Mutations in a nanobody designed against a Streptomyces acyl carrier protein

The target is an acyl carrier protein from Streptomyces, with the sequence: MTKGQPGGSSGRAAGEEQGTMAGAVYEKLVKILDETFGVEVEMIRAEATLSALELDSLAVAELAAMVQDEFGIKMSSADVGKGSTLAEVAAVIDAKMMSVAVAGS

The starting nanobody, numbered sequentially along its chain like the target, is: QVQLVESGGGLVQAGGSLRLSCAASESISSIYSMGWFRQAPGPEREFVATIITRTGLTYYRNSVKGRFTISRDNAKNTVYLQMNNMKPEDTAVYYCAARKRRPGKPKLLKKYWGQGTQVTVSS

All structures and effects on binding are computed from a model's assessment of the interface, and none is measured.

For Y59G, the predicted direction of binding is sharply downward from the starting design. Y59, in the binder's CDR2, lies against the target's helical residues M66, D69 and E70 and hydrogen bonds to E70. Glycine offers neither the ring nor the hydroxyl, which may be why the mutant has no reliable pose.

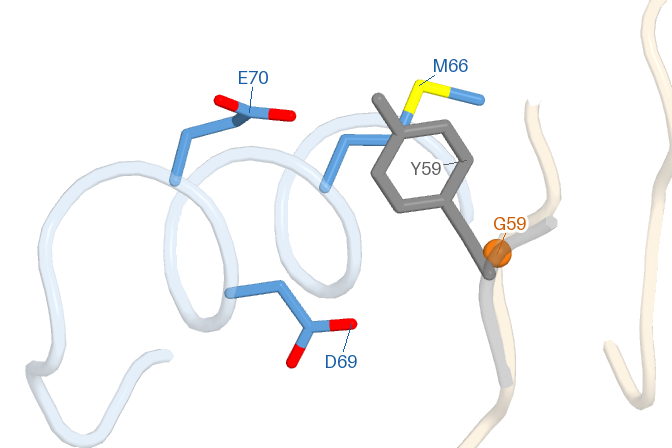
Y59G on the earlier pose near target M66, D69 and E70, with the old side chain in gray, the new in orange and target residues in blue. Dashes in these pictures mark polar contacts in a single prediction; the text counts only contacts that most of the models share.

The R99H variant is predicted to lose much of its affinity. In CDR3, R99 rests on target F37 and forms a salt bridge with target E62. Histidine is shorter and mostly uncharged, so it probably cannot sustain that pairing, and the model finds no convincing placement.

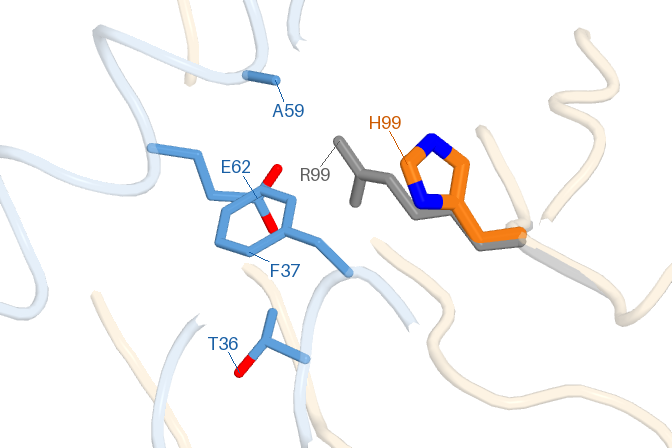
R99H on the earlier pose near target T36, F37, A59 and E62.

Together, I52L, R54G and L109G are expected to strongly disfavor complex formation. In CDR2, I52 touches target T36 and R54 touches target E35, while L109 in CDR3 covers target F37 and G38. The glycines remove side chains and may loosen both loops, but the resulting uncertain pose cannot be traced to one mutation.

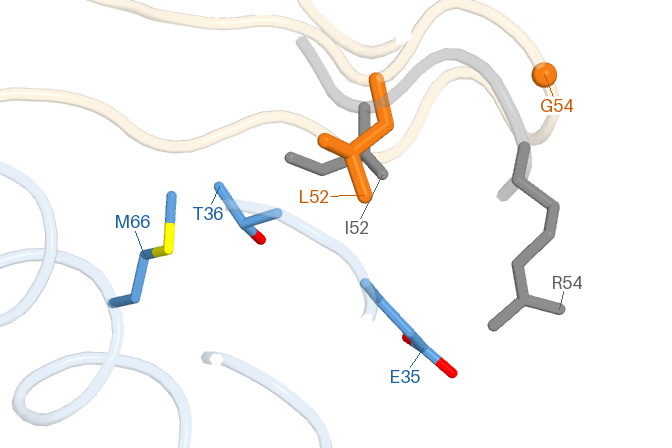
I52L and R54G on the earlier pose near target E35, T36 and M66.

With T50R, computed binding moves steeply downward. The CDR2 residue T50 hydrogen bonds to target E62 and sits against E62 and M66. Although arginine complements glutamate in charge, it may be too long for this space, and no dependable pose emerges.

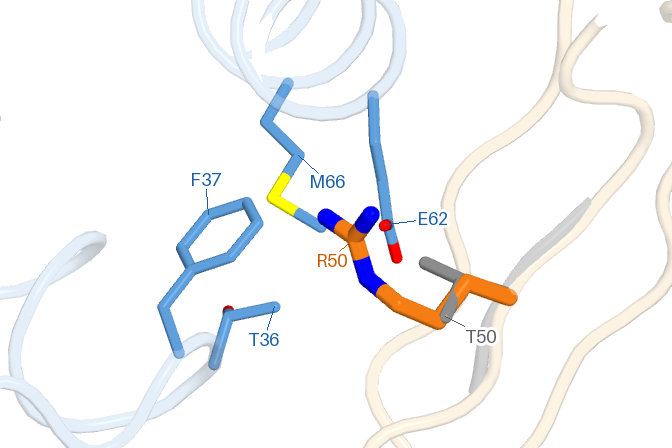
T50R on the earlier pose near target T36, F37, E62 and M66.

The mutant combining T50G, Y59L and R99Y loses predicted affinity. It gives up the polar bonds from these positions to target E62 and E70 and docks differently. G50 grazes target L58, L59 meets target A61, and Y99 hydrogen bonds to target D56 while lying against L58 and A59. The new contacts apparently do not make up for the old.

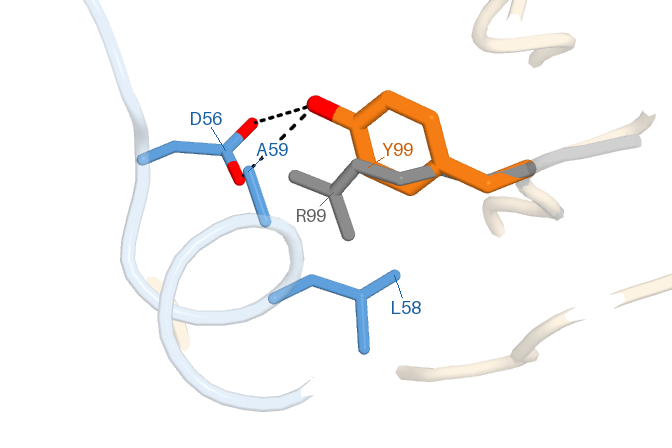
R99Y near target D56, L58 and A59, with the old binder laid onto the new pose.

T50A is predicted to weigh heavily against complex formation. Alanine cannot make threonine's hydrogen bond to target E62 and offers less surface to target M66, and the binder's placement becomes uncertain. Taken with T50R, this suggests that the position needs both modest size and a polar group.

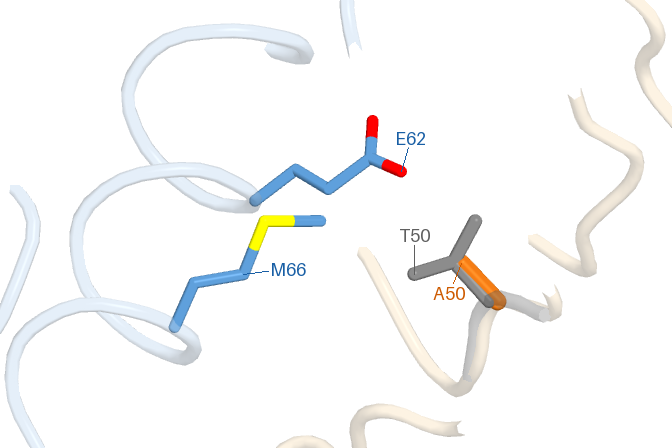
T50A on the earlier pose near target E62 and M66.

For R54L, the modelled direction of binding is downward. R54 lies against target E35, whereas leucine makes no lasting contact. A long, positive side chain plausibly suits this acidic neighbor better, even though the arginine forms no salt bridge with it.

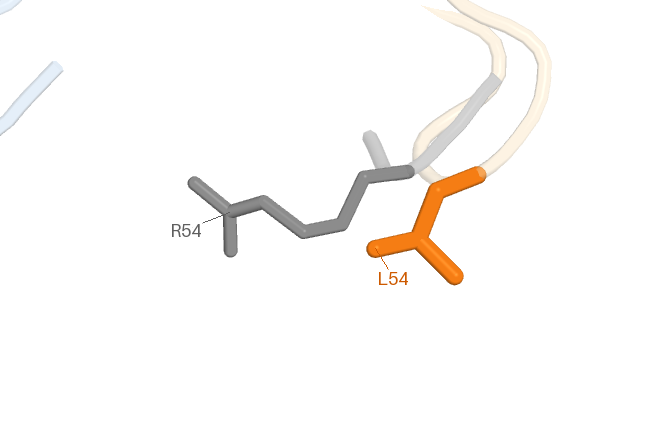
R54L, with the old binder laid onto the new pose and no target residue close enough to be drawn.

The S33W, Y59N and P106V mutant suffers a large loss of predicted affinity and has no settled pose. S33 in CDR1 only brushes target T36, and P106 in CDR3 only brushes target G38 and E40. Losing the Y59 ring from target M66, D69 and E70 is a plausible cause, although the bulky tryptophan or the loss of proline's rigidity could contribute.

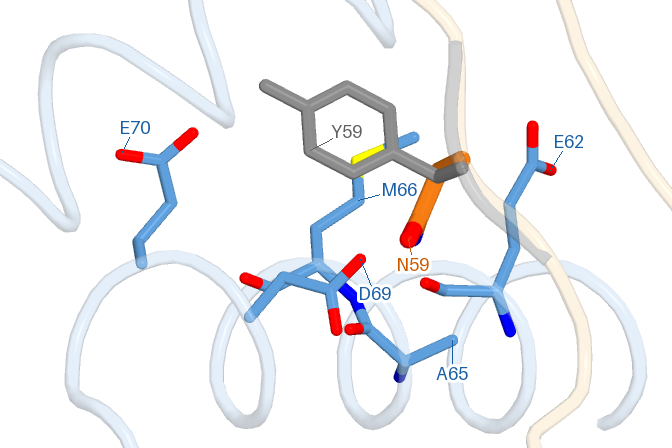
Y59N on the earlier pose near target E62, A65, M66, D69 and E70.

L109E likely disfavors complex formation to a large degree. It puts a negative charge where the binder's leucine covers target F37 and G38, a nonpolar patch on an otherwise acidic face. That mismatch may explain why the model cannot place the mutant with confidence.

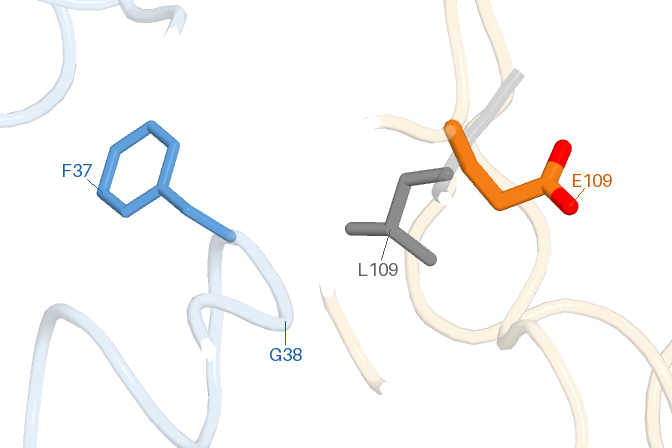
L109E on the earlier pose near target F37 and G38.

With Y32F, predicted binding moves upward. This CDR1 ring contacts target G38 both before and after losing its hydroxyl, and the binder's framework residue F47 gains a contact with target A61. A less polar side chain may sit more comfortably here, though the contacts explain little of the gain. Y32F is carried forward in the best design so far.

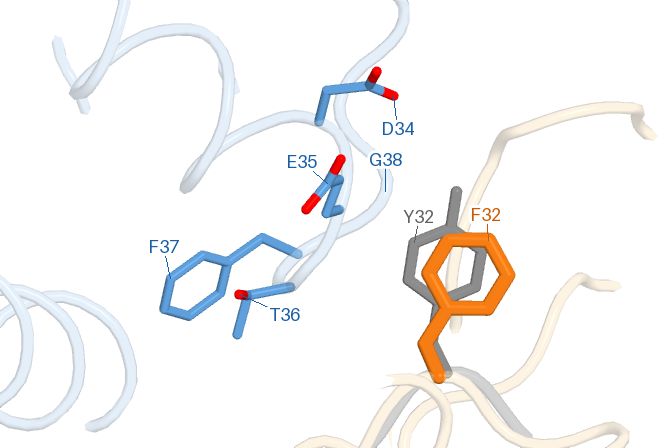
Y32F near target D34, E35, T36, F37 and G38.

The R99Y, P106L and L108K mutant is predicted to have far less affinity than the best design so far. All these positions lie in CDR3, where R99 pairs with target E62, P106 skims target E40 and L108 rests on target E54. No trustworthy pose remains. Losing the R99 salt bridge would fit the R99H result, but the mutations are not separated here.

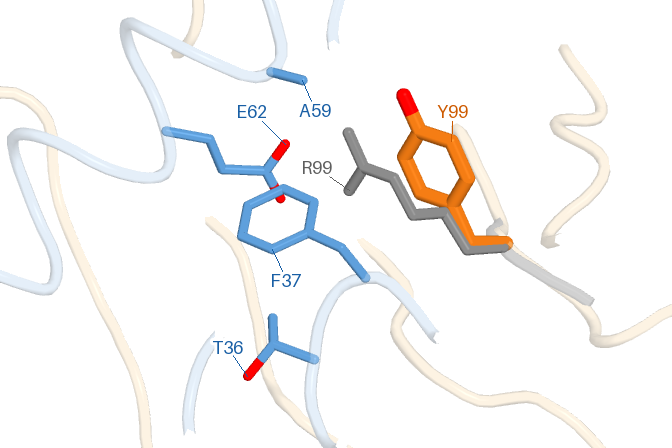
R99Y on the earlier pose near target T36, F37, A59 and E62.

In combination, F32W, Y59P and L108F are expected to disfavor complex formation. W32 keeps the contact with target G38, reaches E35, and hydrogen bonds to the backbone of E35 and T36. F108 stays on target E54 as leucine did, and the binder's L57 gains target M66. P59, however, keeps M66 while losing target D69 and the hydrogen bond to E70, which may outweigh the additions.

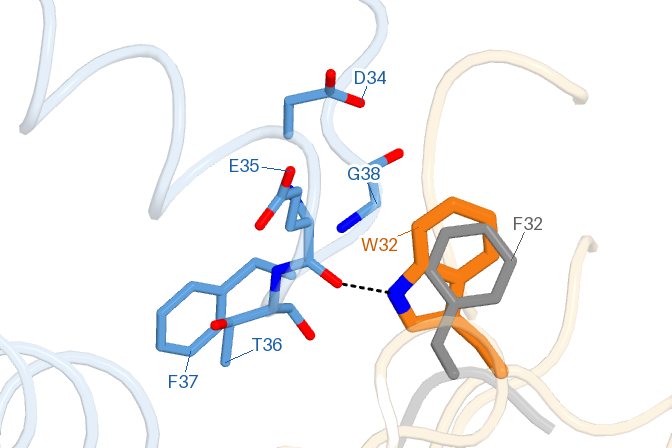
F32W near target D34, E35, T36, F37 and G38.

For F32Y, I52L and T55L together, computed binding falls steeply. F32Y restores the less favored tyrosine beside target G38, I52L reshapes the side chain on target T36, and T55L alters a CDR2 position with no stable contact. The pose is unresolved, as in the earlier mutant containing I52L. Isoleucine's branching may matter, but that mutation is never tested alone.

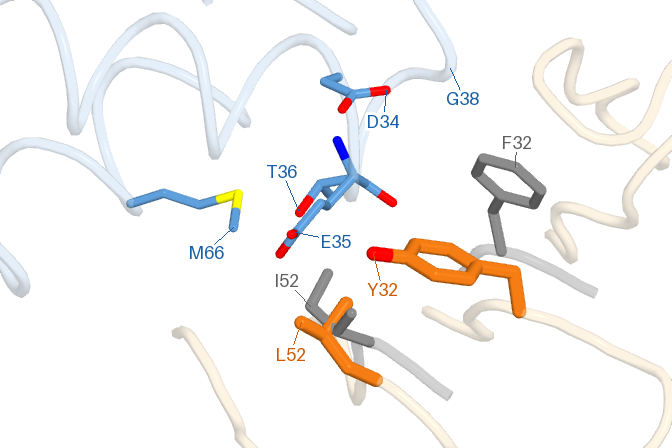
F32Y and I52L near target D34, E35, T36, G38 and M66.

The I52F, R99L and L109P mutant shows a large drop in predicted affinity, with no credible pose. It adds bulk beside target T36, removes the charge that pairs with target E62, and constrains the CDR3 backbone over target F37 and G38. Any of these could be responsible.

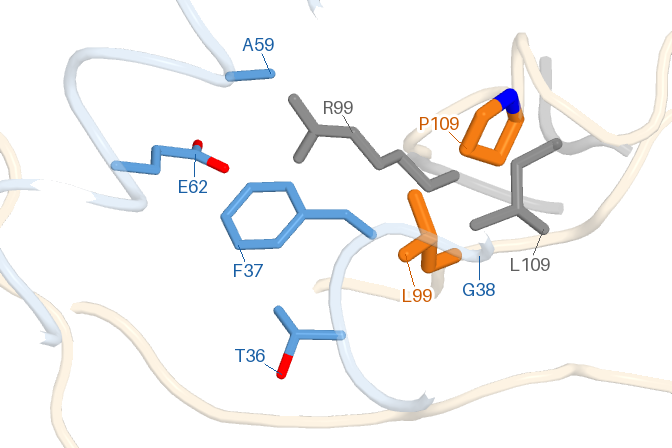
R99L and L109P near target T36, F37, G38, A59 and E62.

Together, F32I, L57I and K100I are expected to favor complex formation. I32 rests on target T36, where F32 met G38. Position 57 in CDR2 still only grazes target E70, position 100 in CDR3 still makes no consistent contact, and the binder's K111 loses its salt bridge with target D56. These contacts do not clearly explain the gain, and no single mutation can be credited. All three are carried forward in the best design so far.

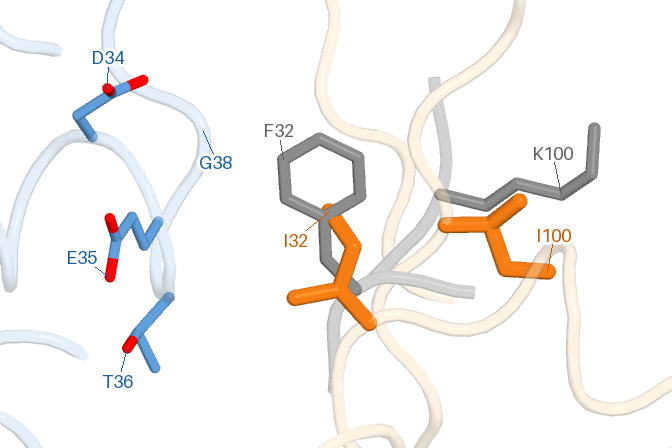
F32I and K100I near target D34, E35, T36 and G38.

With Y59D, R99N and R101G, predicted binding moves far downward. In the best design so far, R101 in CDR3 forms a salt bridge with target D34 and hydrogen bonds to its backbone. The mutant removes this arginine and the one paired with target E62, and puts an aspartate beside target D69 and E70. Lost attraction and added repulsion could together account for the lack of a firm pose.

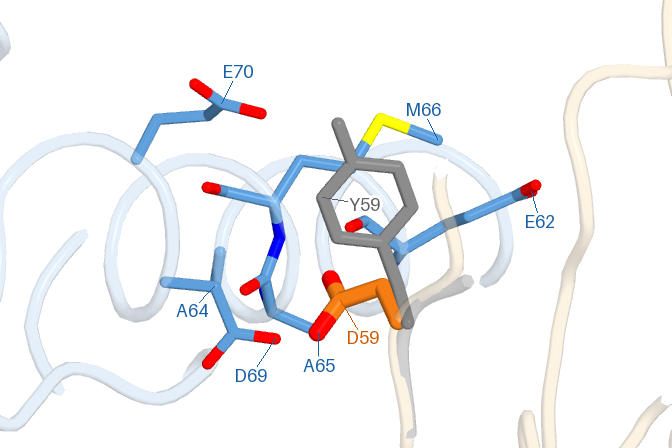
Y59D on the earlier pose near target E62, A65, M66, D69 and E70.

The S33T, T50K and R101Y mutant is computed to lose much of its affinity and cannot be placed reliably. S33T enlarges a residue at the edge of target T36, and R101Y removes the charge facing target D34. Lysine at 50 may crowd target E62, as suspected for arginine, though the individual effects are unknown.

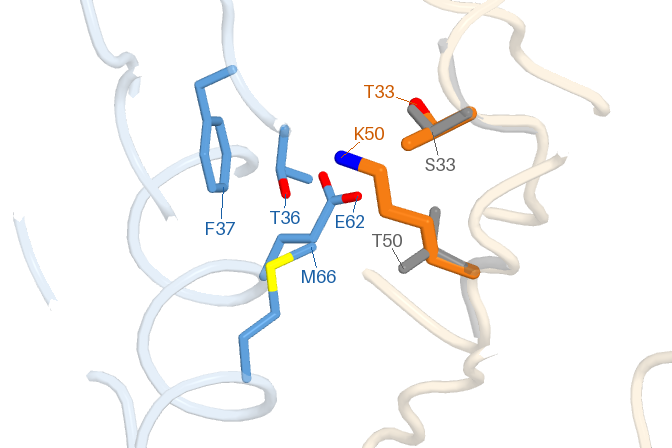
T50K and S33T on the earlier pose near target T36, F37, E62 and M66.

Y59S is predicted to strongly disfavor complex formation. Y59 in the best design so far spans target A65, M66, D69 and E70 and hydrogen bonds to E70. Serine keeps a hydroxyl but leaves no well-defined pose, suggesting that the ring's reach and surface are needed too.

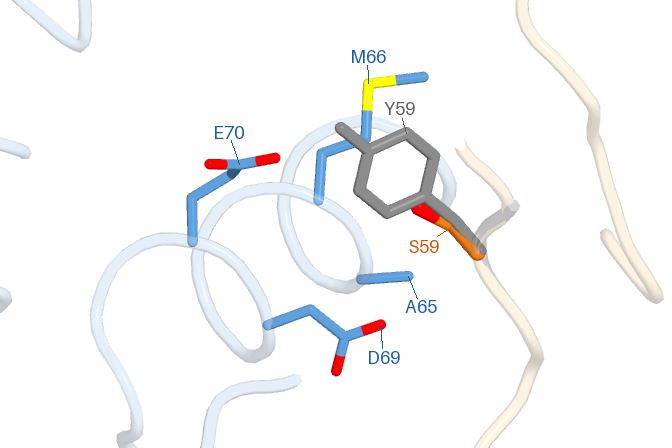
Y59S on the earlier pose near target A65, M66, D69 and E70.

The best design overall carries Y32I, reached by way of Y32F, together with L57I and K100I. It is predicted to bind far better than the starting design, and its interface is modelled with moderate confidence. Its sequence is: QVQLVESGGGLVQAGGSLRLSCAASESISSIISMGWFRQAPGPEREFVATIITRTGITYYRNSVKGRFTISRDNAKNTVYLQMNNMKPEDTAVYYCAARIRRPGKPKLLKKYWGQGTQVTVSS

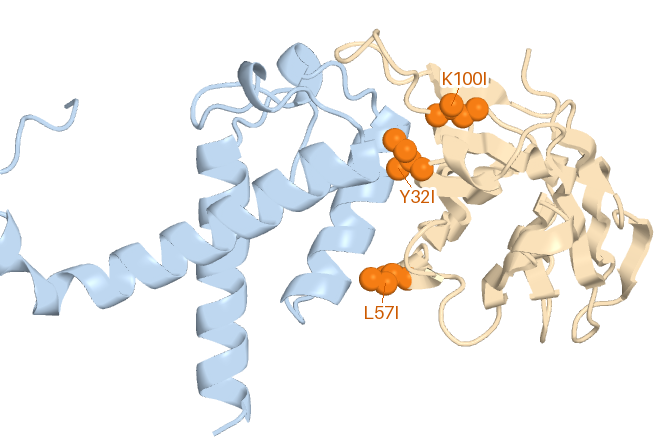
The final complex, with the target in pale blue, the binder in pale orange and side chains that differ from the start as orange spheres.

The predictions favor a binder that meets this target's acidic, largely helical face with well-placed polar groups while covering its nonpolar patches. Single mutations give the clearest support for tyrosine at binder position 59 across target M66, D69 and E70, threonine at 50 and arginine at 99 against target E62, and leucine at 109 over target F37 and G38. Arginine is also preferred to leucine at 54, although it is not among the final design's contacts. Position 32 appears to suit a nonpolar side chain, with phenylalanine preferred to tyrosine and isoleucine present in the best combination.

Support for binder I52 on target T36 and binder R101 on target D34 comes only from the modelled contacts and combined mutants. Other contacts in the final model are untested: the binder's F37, R45 and W113 surround target L58, its F47 covers target A61, E62 and A65, and its N62, K65 and K107 bond with target Q68, D69 and E54, respectively. The predictions argue against shrinking Y59, replacing R99, putting a long basic or small nonpolar side chain at 50, and placing a negative charge over target F37.